User: The target is the DUF2187 domain-containing protein from Carnobacterium divergens.

Target sequence: MKLSEKGSNQIAEGGLLLDLPTKNPKNPKKSIFKKGDTVLCSDVAGWKRDFIGNVNKVNDASAVIYITISEPEDDWNLKEHNYKCVVSFKNMRKV

Starting minibinder: SEEEIEAEVERQMRALEELFRANGLPFGNEDLQNFFRSFVRRALRSGRSSERLIREPAESLVPVVAAQ

Co-folded model of the target and the binder:
Amino acid sequence: MKLSEKGSNQIAEGGLLLDLPTKNPKNPKKSIFKKGDTVLCSDVAGWKRDFIGNVNKVNDASAVIYITISEPEDDWNLKEHNYKCVVSFKNMRKV
Amino acid sequence: SEEEIEAEVERQMRALEELFRANGLPFGNEDLQNFFRSFVRRALRSGRSSERLIREPAESLVPVVAAQ
């Protein structure tokens, strides 16, 4: 039982909004991202600035991004992550 | 001065557009333009001033964008 799903609109019917995904698109942006796309990533947790990279793998709600352009403030983080980052679709857009 | 910075940002953006055009790449994406404007603006305010400011990062994009 998923009491926390759709918590913002969880009402008594409890089970009624019971994961009827047709009304809750998982990630409407998934259909526009594919391997090889170049994307701009913003507001990614742990990263200070925006960055640009390539989609290496597409997951259900995120993608593995190989970072190709970033700002010096994130150089330390690039090394820590071997130039890769998992980024939610909501934080990326095609360029 | 801020006016000088903004003028240089625009000059760098025109150079970037020429680089993309020379490689057959589109340059109308507003998010990409805004990213590079911020990139250049921040670099200039920190004292960086070279013709390689945009060219090196943009050149790393060219092979990848062309391959999409």

All structures and binding effects here are predicted, not measured.

What happens with aspartate in place of the binder's Ala43?

Model: Ala43 has no steady contact with the target. The mutant ranks far lower than the start and cannot be placed reliably on the target, so no contacts explain the drop.

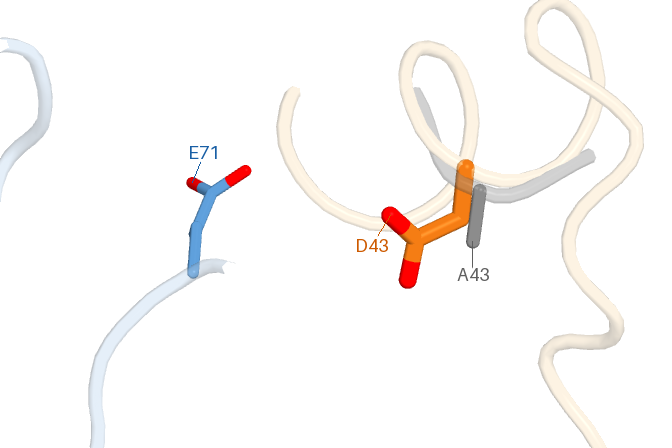
Aspartate (orange) in place of Ala43 (gray), overlaid on the earlier pose, with target Glu71 (blue). Only one of the repeated predictions is pictured each time, with dashes for its possible hydrogen bonds; the text counts only contacts that most of the models share.

User: And isoleucine in place of Pro57?

Model: Pro57, in the binder's third helix, rests against target Ile69. The mutant comes out ahead in the prediction and becomes the running best. Isoleucine only grazes Ile69, and binder Val64 loses target Asn54, so the gain may come from removing a proline that strains the helix.

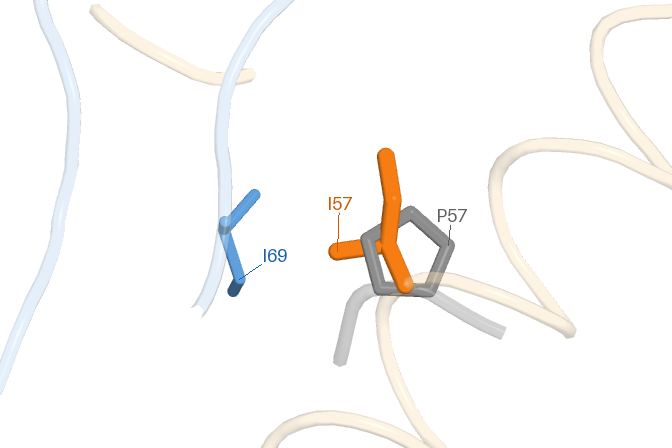
Isoleucine in place of Pro57, with target Ile69.

User: Keeping Ile57, what about lysine in place of Arg42?

Model: Arg42, in the second helix, forms a salt bridge with target Glu71 and lies against target Arg49 despite their like charges. Lysine is predicted to destabilize the complex greatly. No reliable pose emerges, which suggests that positive charge alone cannot replace arginine's broad guanidinium group.

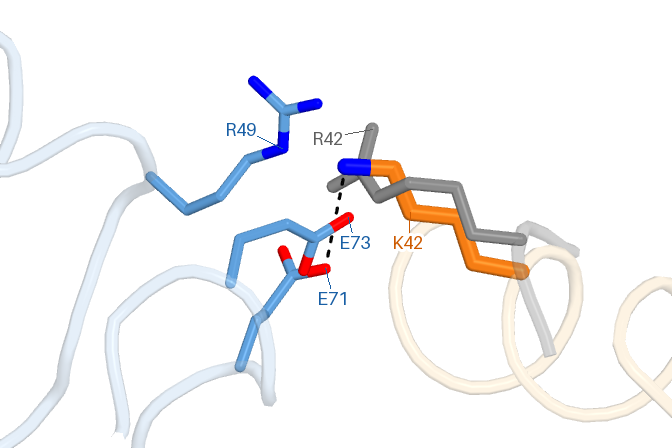
Lysine in place of Arg42, with target Arg49, Glu71 and Glu73.

User: Glutamate in place of Asp31?

Model: Asp31, in the second helix, meets target Arg93 through packing and a salt bridge. This mutant ranks lower. Glutamate keeps both interactions, and binder Arg42 gains packing against target Glu71, but binder Asn29 loses target Val95. The longer side chain may shift the fit.

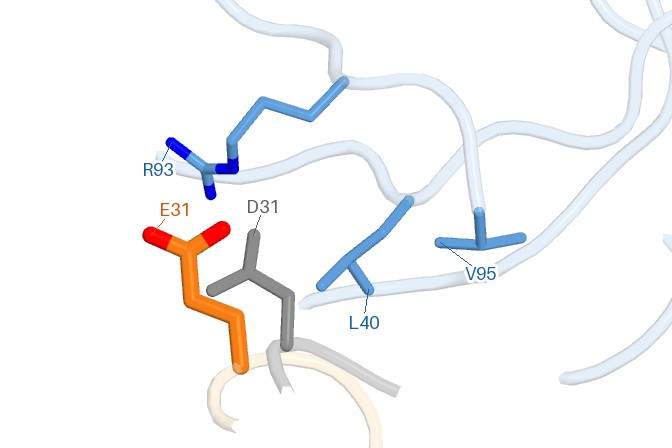
Glutamate in place of Asp31, with target Leu40, Arg93 and Val95.

User: How about aspartate in place of Phe39?

Model: Phe39, in the second helix, covers target Glu71 and Pro72. The edit is predicted to weaken binding sharply, leaving no dependable pose. It probably sacrifices the ring's packing while putting a negative charge beside Glu71.

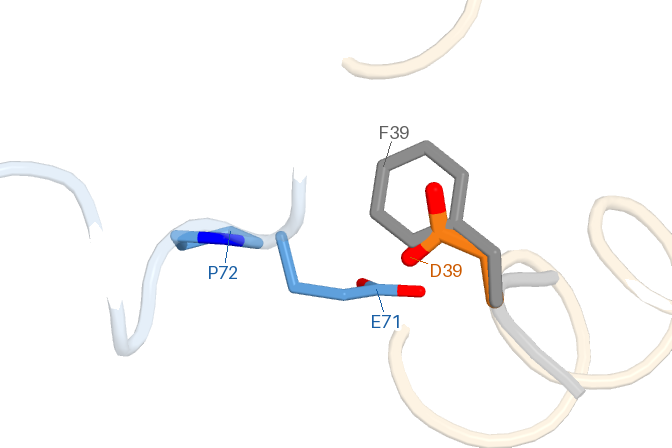
Aspartate in place of Phe39, with target Glu71 and Pro72.

User: Glutamate in place of Asn29?

Model: Asn29, in a binder loop, touches target Val95. The mutant comes out behind in the prediction. Glutamate finds no lasting contact, perhaps because its charge suits that nonpolar side chain poorly.

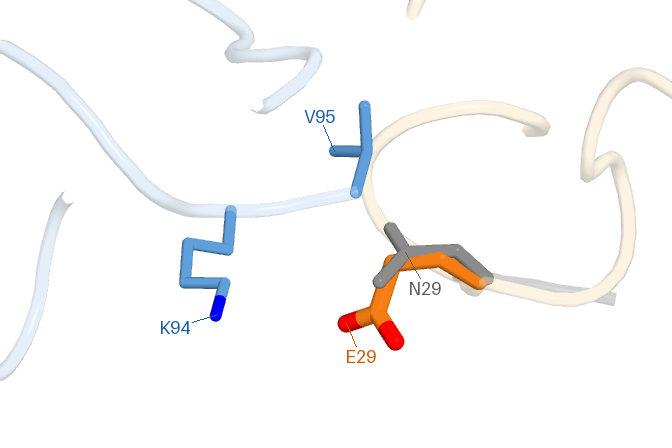
Glutamate in place of Asn29, with target Lys94 and Val95.

User: And valine in place of Asn29, which touches target Val95?

Model: It ranks lower. Valine still touches Val95, so the contacts leave this unexplained. Asparagine may suit the loop's shape better than either replacement.

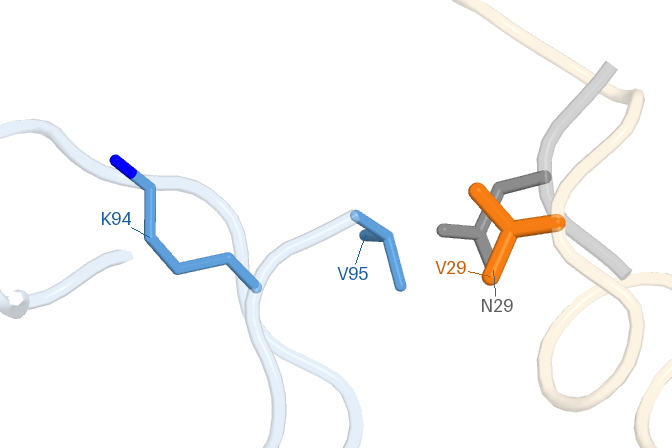
Valine in place of Asn29, with target Lys94 and Val95.

User: What does tyrosine in place of Arg42 do?

Model: Arginine pairs with target Glu71 and leans on target Arg49. Tyrosine is predicted to weaken binding. Its ring meets target Arg49 and Glu73, and binder Gln68 gains packing and a hydrogen bond at target Val95, but these apparently cannot repay the lost salt bridge.

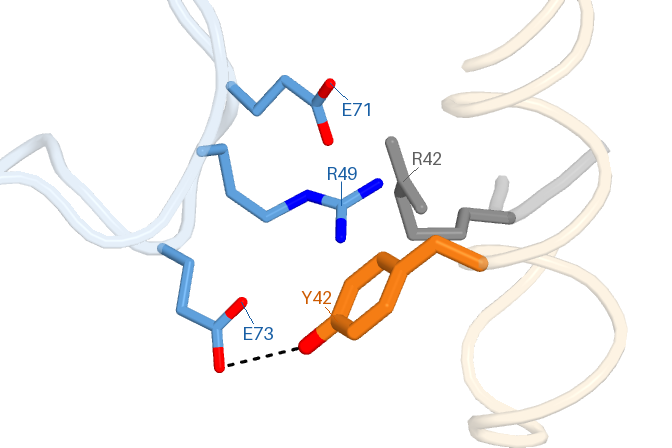
Tyrosine in place of Arg42, with target Arg49, Glu71 and Glu73.

User: Aspartate in place of Arg42, the partner of target Glu71?

Model: This mutant comes out far behind in the prediction, with no trustworthy placement. Reversing the charge likely turns attraction to Glu71 into repulsion.

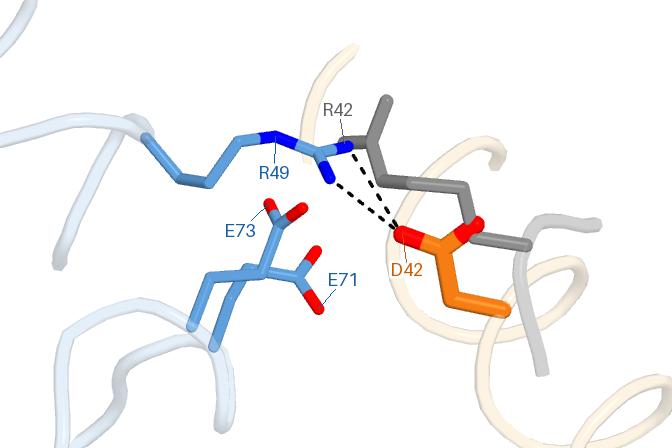
Aspartate in place of Arg42, with target Arg49, Glu71 and Glu73.

User: Glycine in place of Asp31?

Model: Asp31 supplies the salt bridge to target Arg93. Glycine is predicted to destabilize the complex. It only skims target Leu40 and Arg93, and binder Asn29 loses target Val95. The missing charge probably matters, and glycine may also loosen the helix.

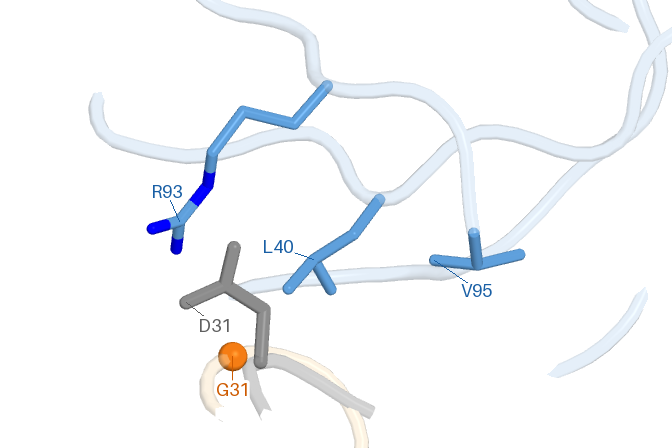
Glycine in place of Asp31, with target Leu40, Arg93 and Val95.

User: And asparagine in place of Asp31, which pairs with target Arg93?

Model: The mutant ranks lower. Asparagine is similar in size but neutral, and merely brushes target Leu40 and Arg93. Taken together, the edits here suggest that both negative charge and short reach matter.

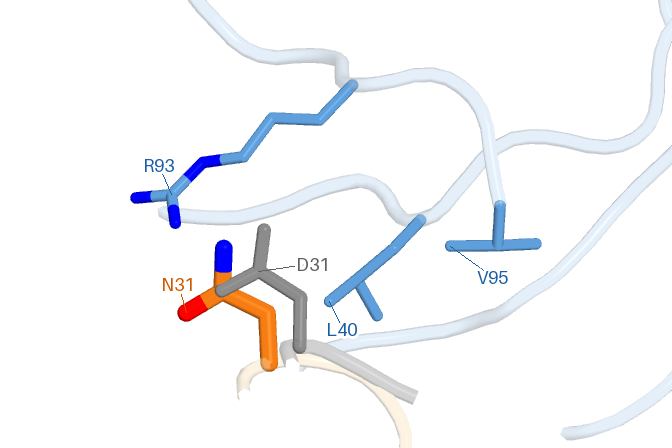
Asparagine in place of Asp31, with target Leu40, Arg93 and Val95.

User: Glutamine in place of Phe36?

Model: Phe36, in the second helix, sits against target Ile52 and Ile69. The edit is predicted to weaken binding. Glutamine holds no steady contact, although binder Asn29 gains a hydrogen bond to the backbone of target Lys94. The isoleucines likely prefer a hydrophobic partner.

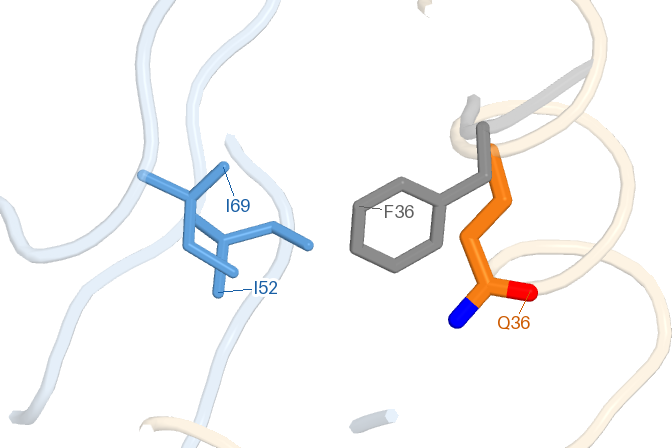
Glutamine in place of Phe36, with target Ile52 and Ile69.

User: What about valine in place of Arg42?

Model: Arginine reaches target Arg49 and Glu71. Valine comes out behind in the prediction. It makes only glancing contact with target Arg49, Glu71 and Glu73. Binder Gln68 gains packing and a hydrogen bond at target Val95, but losing the salt bridge seems to cost more.

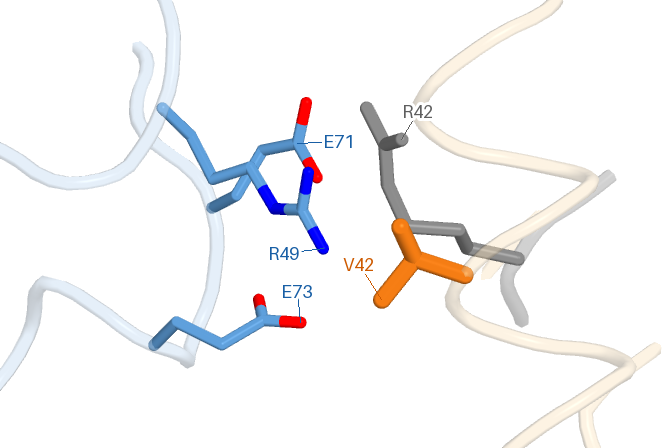
Valine in place of Arg42, with target Arg49, Glu71 and Glu73.

User: Alanine in place of Pro63?

Model: Pro63, in the third helix, has no lasting target contact. The edit is predicted to stabilize the complex greatly, and this mutant becomes the running best. Alanine has no steady contact either, but binder Val64 now meets target Thr38 and Ile69, and binder Asp31 meets target Leu40. Alanine restores the backbone hydrogen bond donor that proline lacks, so a more regular helix may seat its neighbors better.

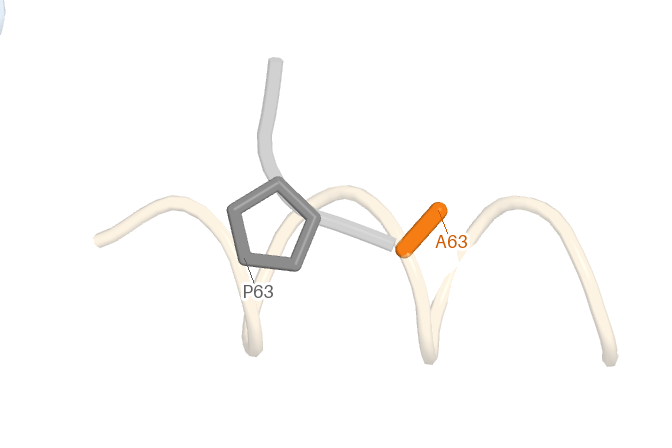
Alanine in place of Pro63, with the old binder overlaid on the new pose.

User: With Ile57 and Ala63 kept, what about valine in place of Glu17?

Model: Glu17, in the first helix, makes no steady target contact. The mutant ranks about level with the running best, so the edit is not kept. Valine also stays off the interface, which may explain the tolerance, though binder Val64 loses target Thr38.

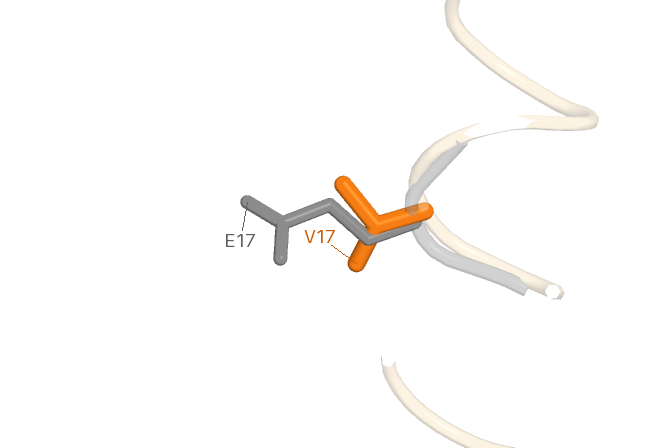
Valine in place of Glu17, with no target residue close enough to draw.

User: And aspartate in place of Ala43 on this running best?

Model: Ala43 still lacks a steady target contact. Predicted binding is essentially unchanged, and alanine stays. Aspartate finds no lasting partner, while binder Arg48 gains a salt bridge to target Glu73. The same edit ranks far lower on the starting design, so the proline replacements may together make the binder more tolerant.

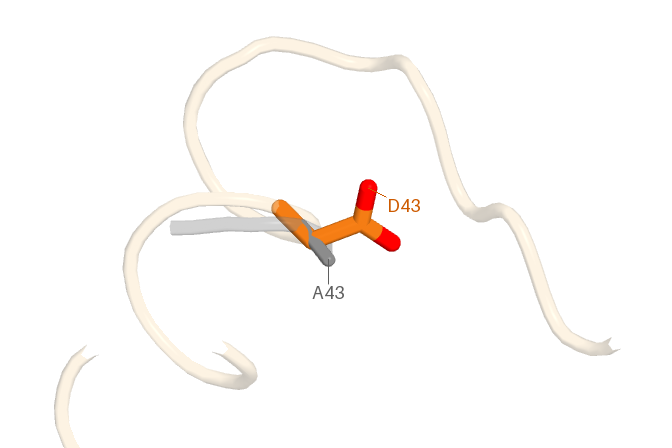
Aspartate in place of Ala43, with no target residue close enough to draw.

User: Asparagine in place of Gln68?

Model: Gln68, at the binder's tail, touches target Thr38 and hydrogen bonds to the backbone of target Val95. The mutant ranks lower. Asparagine hydrogen bonds to Thr38 instead, probably because it is too short to reach Val95.

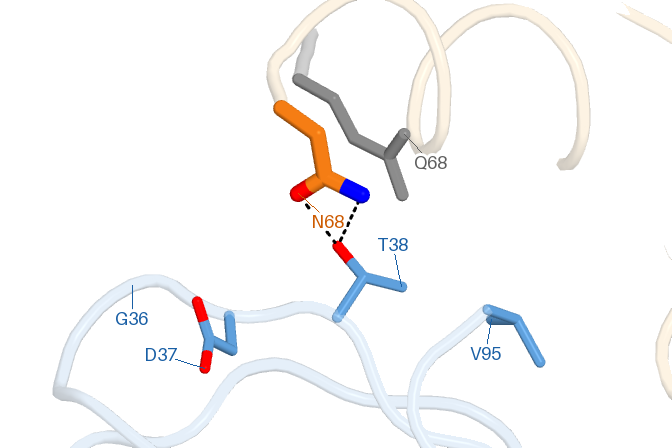
Asparagine in place of Gln68, with target Gly36, Asp37, Thr38 and Val95.

User: Which design is best overall?

Model: The one with isoleucine in place of Pro57 and alanine in place of Pro63. It ranks far higher than the start, and its interface is confidently predicted.

Final sequence: SEEEIEAEVERQMRALEELFRANGLPFGNEDLQNFFRSFVRRALRSGRSSERLIREIAESLVAVVAAQ

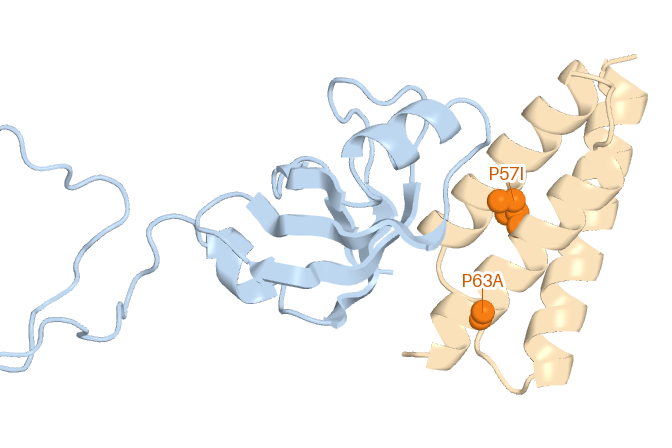
The final complex, with the target pale blue, the binder pale orange and the changed side chains, Ile57 and Ala63, as orange spheres.

User: What does this target want from a binder?

Model: The predictions favor hydrophobic cover for the target's strands. Binder Phe35 lies across target Leu40, Ile52 and Ile69, with binder Ser60, Leu61 and Val64 also on Ile69. Binder Leu32 and Leu53 meet target Val95 and Pro72, respectively. These binder positions go unedited, so their roles rest on modelled contacts alone.

The edits favor phenylalanine over the polar replacements tried at binder positions 36 and 39, although Phe36 is not among the final contacts. They also favor arginine at 42 for target Glu71, a short acidic side chain at 31 for target Arg93, and asparagine at 29 and glutamine at 68 for target Val95.

Above all, the predictions favor a third helix without prolines at 57 and 63. They disfavor aspartate at 39 or 42, near target Glu71, and even seemingly mild edits that alter the reach, shape or charge of the polar contacts.